An arginine on an exposed strand is the most distinctive residue of this site, a positive charge beside a patch of valine, phenylalanine and tyrosine. The target is a secretion system C-terminal sorting domain-containing protein from unclassified Bacteroidota, possibly just one domain of it, and the binder is a nanobody.

Target: MDQELDPGTHRFRLQQKDLDGSTSLSGVETVDVGLDEAVRLSTPAPNPTTGTATLEFGVKTSTEVTVSVYNVLGQRVQTLYQGTPQADQVRDVTVDASSLPSGVYFVRMKADGQTATQRLTVVR

Starting nanobody: EVQLVESGGGLVQPGGSLRLSCAASGGSISSDVMGWFRQAPGKEREFVAAIDVRYGVPAYADSVKGRFTISADNSKNTAYLQMNSLKPEDTAVYYCAKISDSLKPDWGQGTLVTVSS

Folding the sequences together gives this model.
Amino acid sequence: MDQELDPGTHRFRLQQKDLDGSTSLSGVETVDVGLDEAVRLSTPAPNPTTGTATLEFGVKTSTEVTVSVYNVLGQRVQTLYQGTPQADQVRDVTVDASSLPSGVYFVRMKADGQTATQRLTVVR
Amino acid sequence: EVQLVESGGGLVQPGGSLRLSCAASGGSISSDVMGWFRQAPGKEREFVAAIDVRYGVPAYADSVKGRFTISADNSKNTAYLQMNSLKPEDTAVYYCAKISDSLKPDWGQGTLVTVSS
Repeated sequence: MDQELDPGTHRFRLQQKDLDGSTSLSGVETVDVGLDEAVRLSTPAPNPTTGTATLEFGVKTSTEVTVSVYNVLGQRVQTLYQGTPQADQVRDVTVDASSLPSGVYFVRMKADGQTATQRLTVVR
Repeated sequence: EVQLVESGGGLVQPGGSLRLSCAASGGSISSDVMGWFRQAPGKEREFVAAIDVRYGVPAYADSVKGRFTISADNSKNTAYLQMNSLKPEDTAVYYCAKISDSLKPDWGQGTLVTVSS
């Protein structure tokens, strides 16, 4: 418990700076992000994956959010999150790729009519 | 702007083989998903195969597994579909696609494959 203070303190400060660095979301006004500016979805890690992959997501305004996995036919094969997260809160979602055949998948976030999409490759 | 040109279609007897090619220009395929779809008369376009070119990872429709092989050659900027043990049910116009992160494919013009006695 006592040794946790030093590592915990550093992690909390880094997380606070990451949360304060949420303005870096505005620096991602590229073509893809510009189409879905109110939403952020990280690249999955690991990618490719053999078992699980984790993404981070967030919204600028608290709204209904759905994060789902789609195959190349556009069929939904998993729902990873559905809810109303707080604005500027970074959340993790995990893809269970162990139940998916090898191939190409897309993780798509929808929030208030806006979308963000990331590609995930499953290998076995 | 990427342009996709399919070739290799034709008339073949049941049990025969064909190799389709999809040559891309206007951009590299090396980090893309390349796919093959087909459309038979009076039917909707259906998925056949896709490959994540960066990792060499393929996916196939159940109806073609074990008979068709998708591949890519980065040096030629070309995706291929090797079709073996062809059946009359494989008769269709075959389309190459670049499948983007928006799930909206860019399509080629199509090449006709006819499997008939």

Numbering runs sequentially along each chain, with no antibody scheme. All structures and effects on binding here are computational judgments of a predicted interface, and none is measured.

The arginine is target R119. At the start, binder D52 forms a salt bridge with it, binder V33 rests against it, and the backbone of binder S31 hydrogen-bonds to it. CDR3 covers target Y70 and F106, while framework F47 meets target V72 and L73. Each design is compared with the template, meaning the best sequence so far.

The first design is R54->Q in CDR2, where the arginine sits close to the like charge of target R119. The change is predicted to be tolerated, with no real gain, so the template stays. Q54 hydrogen-bonds to R119 and binder L103 reaches target R108, but binder D101 loses its backbone hydrogen bond to target T117. The gains and the loss may cancel.

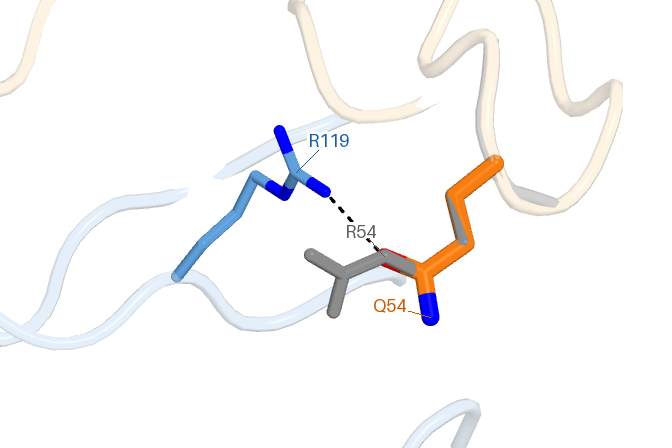
R54->Q beside target R119, with the old binder laid onto the new pose, the old side chain gray, the new one orange and target residues blue. Only one of the repeated predictions is pictured each time, with dashes for its possible hydrogen bonds; a bond that most other predictions lack is treated as absent in the text.

V33->G removes a CDR1 side chain that lies against target V104 and R119. This is expected to be a weaker binder. No reliable pose emerges, but glycine plausibly leaves a hydrophobic gap and loosens the loop.

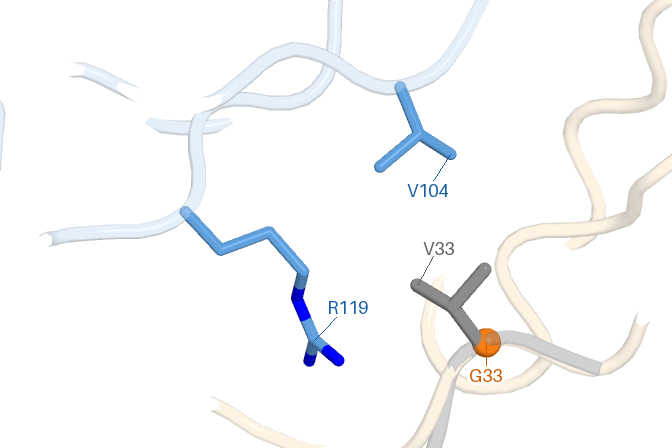
V33->G laid onto the template's pose, with target V104 and R119.

A59->E + S102->I replaces two small binder residues: A59 in CDR2 grazes target S102 and G103, and the CDR3 serine only brushes target R108. The pair is predicted to be advantageous and becomes the template. E59 lies against target V72 and G103 and hydrogen-bonds to the backbone of V104, while I102 covers target V72 and F106. Both longer side chains seem to fill unused space, though this design cannot divide the credit.

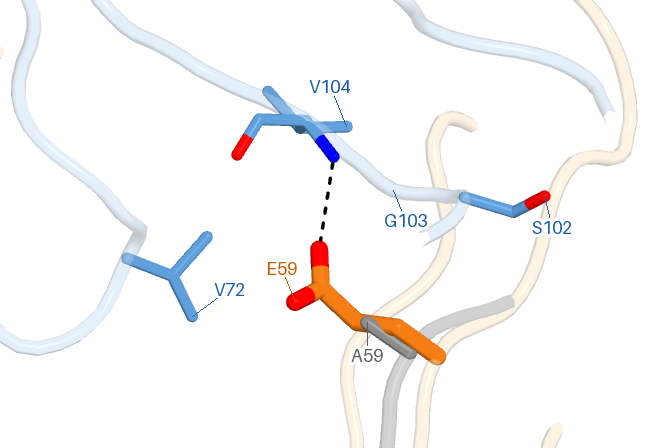
A59->E with target V72, S102, G103 and V104.

Next is S31->D + D101->E. S31 in CDR1 meets target R119 through its backbone, and D101 in CDR3 has no consistent contact in this template. The result is expected to be a stronger binder, and both changes carry forward. D31 keeps the backbone bond and E101 still lacks a steady partner, so contacts do not explain the gain. Extra negative charge near R119 is one possibility.

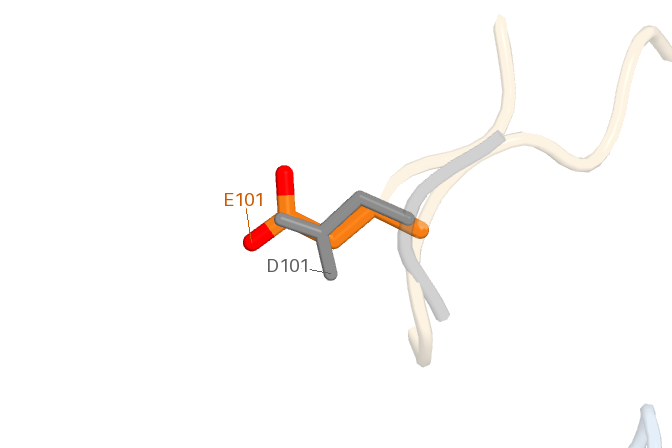
D101->E, with no target residue close enough to draw.

Y55->F + E59->R alters CDR2, where Y55 leans on target P48 and T121, and E59 touches target V72 and G103 and bonds to the V104 backbone. The combination is predicted to be severely damaging. F55 keeps the ring's contacts and adds target N47, whereas R59 merely skims target N71, S102 and Y105. Binder D52 also slips off V104. The arginine is the likelier culprit, since its side chain cannot accept a hydrogen bond from a backbone NH as glutamate can.

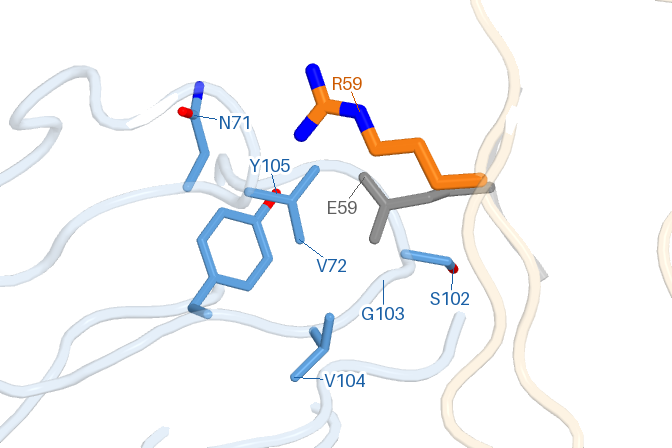
E59->R among target N71, V72 and S102 through Y105.

In D52->T + I102->V, the CDR2 aspartate touches target V104 and hydrogen-bonds to T121, and the isoleucine now contacts target Y70, F106 and R108. A much weaker binder is expected. T52 stays in contact but loses the hydrogen bond, and V102 reaches only F106. Binder V33 and E59 lose target R119 and V72 respectively. New CDR3 contacts with target T117 and R108 apparently cannot compensate, and either change could be responsible.

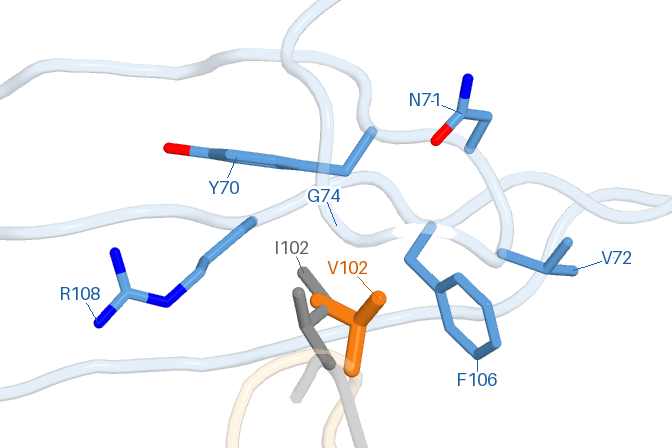
I102->V with target residues including Y70, F106 and R108.

V33->L + Y55->N changes the valine on target V104 and R119 and the tyrosine on target P48 and T121. This is predicted to be highly damaging. With no trustworthy pose, the reason is a guess: leucine may crowd a snug space, asparagine may fail to replace the ring's broad surface, or both.

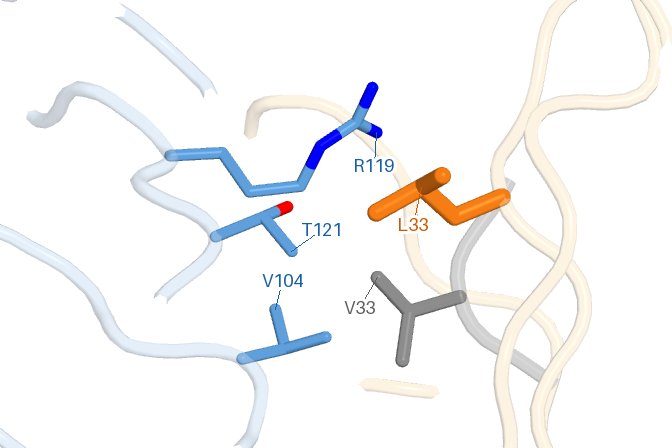
V33->L near target V104, R119 and T121.

R54->G + P58->D involves the CDR2 arginine near target R119 and a proline that just reaches target S102. The design is expected to be a weaker binder. Neither new residue holds a contact, although binder D52 gains packing on R119 and binder Y55 bonds to the backbone of target N47. The contacts give no clear cause; adding a glycine while removing a proline may make CDR2 too flexible.

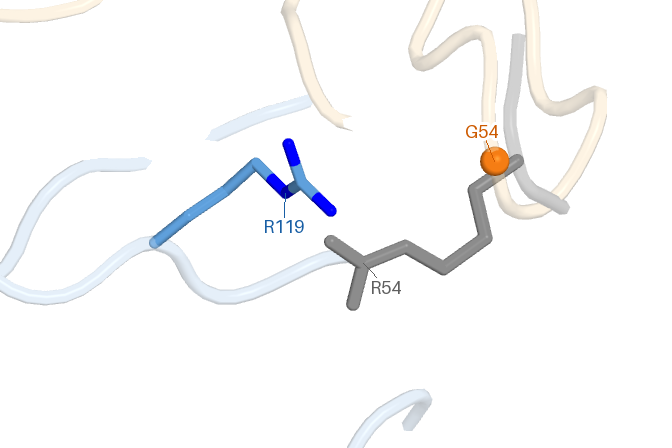
R54->G next to target R119.

D31->N + I102->P changes the residue whose backbone meets target R119 and the one covering target Y70, F106 and R108. The pair is predicted to be tolerated, leaving the template as it is. N31 preserves the backbone bond, and P102 keeps Y70 and F106. Binder V33, A50 and Y55 pick up contacts with target F106, V72 and N47 respectively, perhaps offsetting the lost charge and R108 contact.

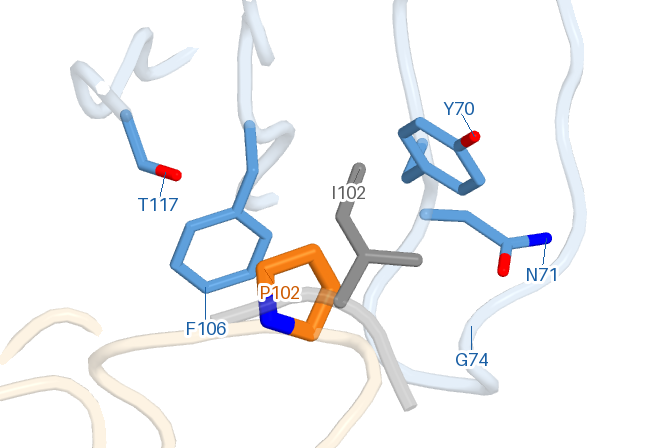
I102->P, with the old binder laid onto the new pose, near target residues including Y70 and F106.

P105->Y changes a CDR3 proline that has no steady contact with the target. It is predicted to be strongly advantageous and joins the template. The tyrosine hydrogen-bonds to the backbone of target V72, and binder E101 gains a hydrogen bond to target T117. The long, rigid side chain probably carries its hydroxyl to a loop that proline cannot reach, and may help CDR3 settle.

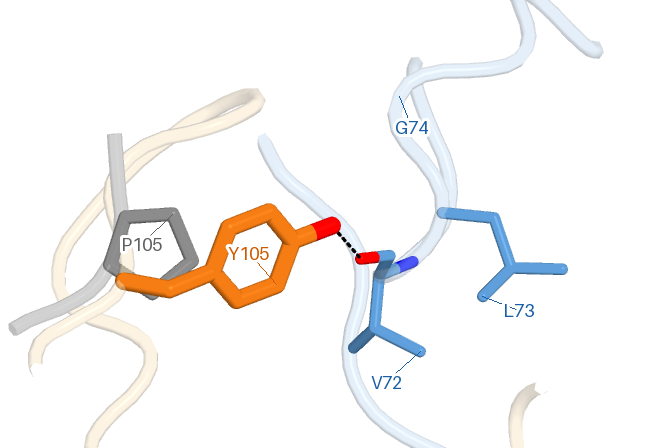
P105->Y beside target V72, L73 and G74.

D31->H + D52->I replaces two aspartates around target R119. D31 bonds to it through the backbone, while D52 forms the salt bridge, touches target V104 and hydrogen-bonds to target T121. This is expected to be a far weaker binder, and its pose is uncertain. Losing both negative charges probably matters, particularly as isoleucine can make neither of the polar interactions of D52.

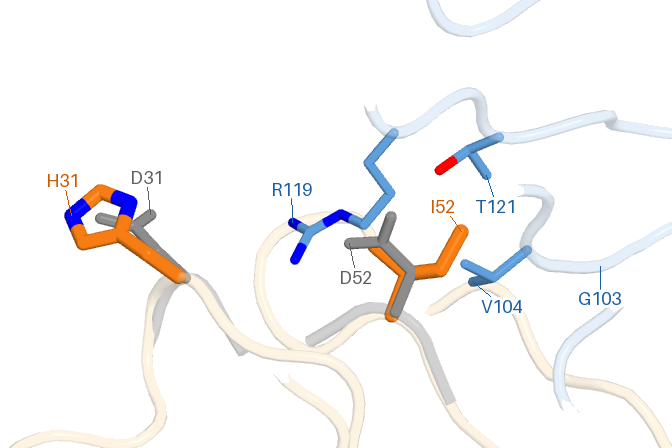
D31->H + D52->I laid onto the template's pose, with target G103, V104, R119 and T121.

Y105->V swaps out the binder tyrosine bonded to the target V72 backbone. The change is predicted to be damaging. V105 finds no lasting contact, and although binder E101 gains packing on target F106, valine appears to lack both the reach and the polar tip needed here.

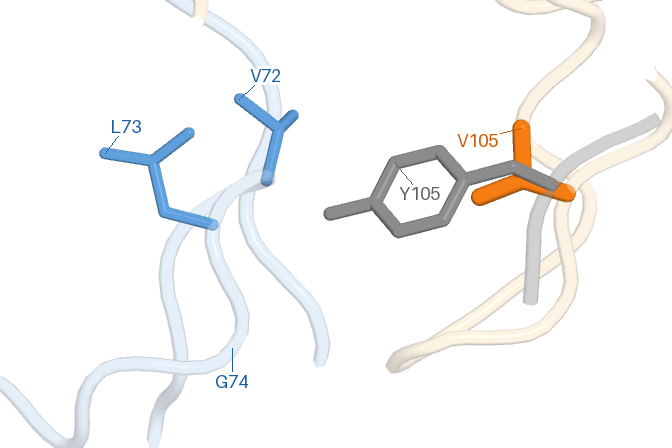
Y105->V with target V72, L73 and G74.

V57->P + E59->M alters a CDR2 valine lying on target T121 and V123, along with the glutamate bonded to the target V104 backbone. A weaker binder is expected. P57 adds target S102 and G103 to its contacts, and M59 lies across target V72, G103 and V104. However, the backbone hydrogen bond disappears, as does the salt bridge from binder D52 to target R119. More packing seems a poor trade for those polar links.

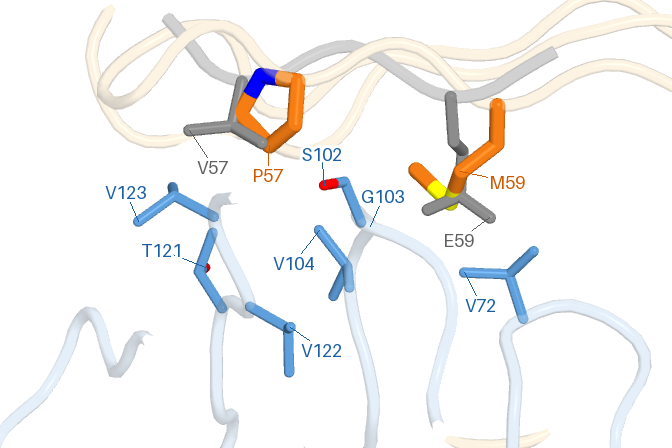
V57->P + E59->M against target V72, S102 through V104 and T121 through V123.

D52->T + E101->W changes the aspartate that engages target V104, R119 and T121, and the glutamate that touches and hydrogen-bonds to target T117. The pair is predicted to be very damaging, and no dependable pose results. Tryptophan may be too bulky, but all three designs replacing D52 fare badly. That points to the aspartate, although each carries a second change.

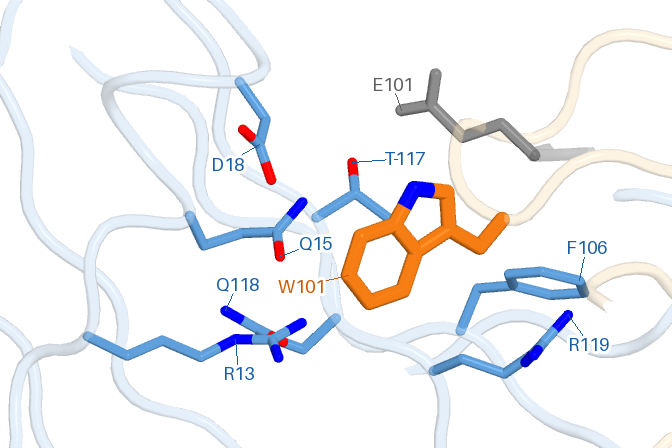
E101->W with target residues including F106, T117, Q118 and R119.

E101->Q + Y105->L replaces the CDR3 residues bonded to target T117 and the V72 backbone. This is expected to be a weaker binder. Q101 keeps the T117 bond and adds target F106, while L105 has no steady partner and binder V57 loses target V123. Removing the tyrosine is the likelier cause, in line with the valine result.

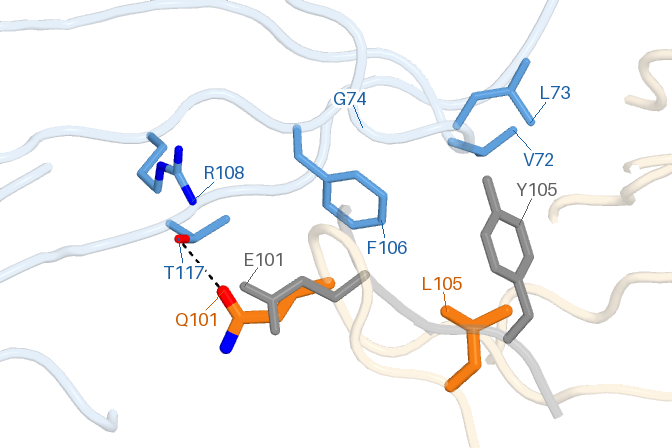
E101->Q + Y105->L with target V72 through G74, F106, R108 and T117.

E59->A restores the starting residue in place of the glutamate that contacts target V72, G103 and the V104 backbone. The reversal is predicted to be damaging. A59 hardly reaches target S102 and G103, and a new contact between binder I99 and target V72 does not make up for it. This single change shows that the glutamate contributes in its own right, probably through its hydrogen bond.

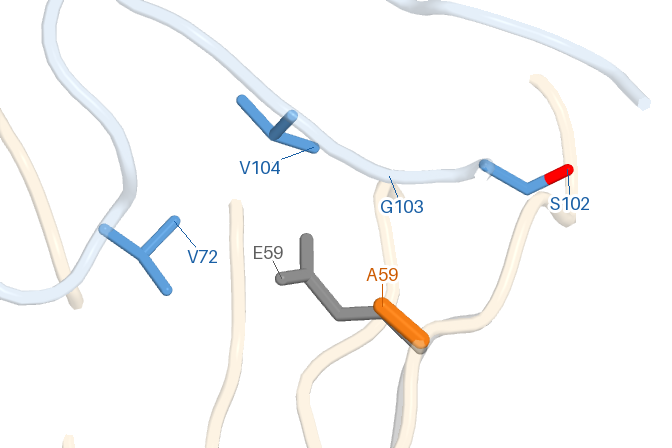
E59->A near target V72, S102, G103 and V104.

Y55->R + Y105->Q replaces two binder tyrosines, one on target P48 and T121 and the other bonded to the target V72 backbone. A much weaker binder is expected, with no convincing pose to inspect. Arginine may bring unwelcome charge toward target R119, and glutamine may fall short of V72, but their effects cannot be separated.

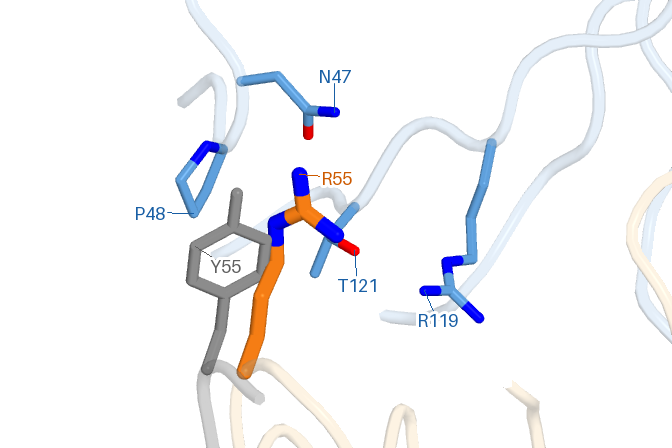
Y55->R with target N47, P48, R119 and T121.

The best design overall is the template carrying S31->D + A59->E + D101->E + S102->I + P105->Y. It is expected to be a far stronger binder than the start, and its interface is predicted with confidence.

Final nanobody: EVQLVESGGGLVQPGGSLRLSCAASGGSISDDVMGWFRQAPGKEREFVAAIDVRYGVPEYADSVKGRFTISADNSKNTAYLQMNSLKPEDTAVYYCAKISEILKYDWGQGTLVTVSS

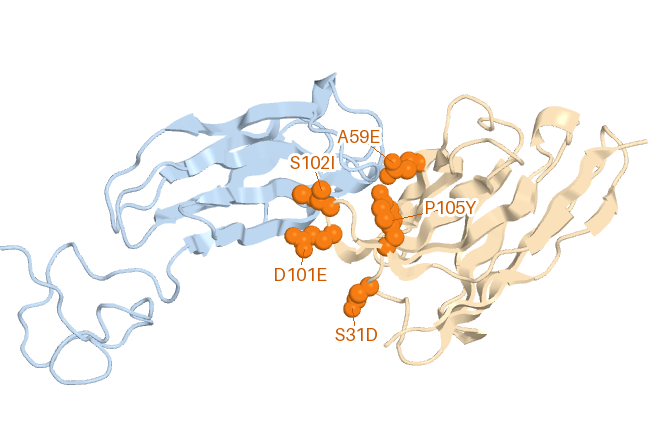
The whole final complex, with the target pale blue, the binder pale orange and the side chains that differ from the start as orange spheres.

The predictions favor a binder that covers the hydrophobic patch and hydrogen-bonds to the exposed backbone beside it. The clearest cases are glutamate at binder position 59, reaching target V104, and tyrosine at binder 105, reaching target V72. Around target R119, they favor valine at binder 33 and, on evidence from paired changes, aspartate at 52. An aromatic ring at binder 55 appears to suit target P48 and T121, as does a nonpolar residue at binder 102 for target Y70 and F106. Binder E101 supplies a hydrogen bond to target T117, and there is some latitude for asparagine at binder 31 and glutamine at 54.

On the same predictions, avoid glycine at binder 33, aliphatic residues at 105, alanine, methionine or arginine at 59, and combinations that remove D52 or may loosen CDR2.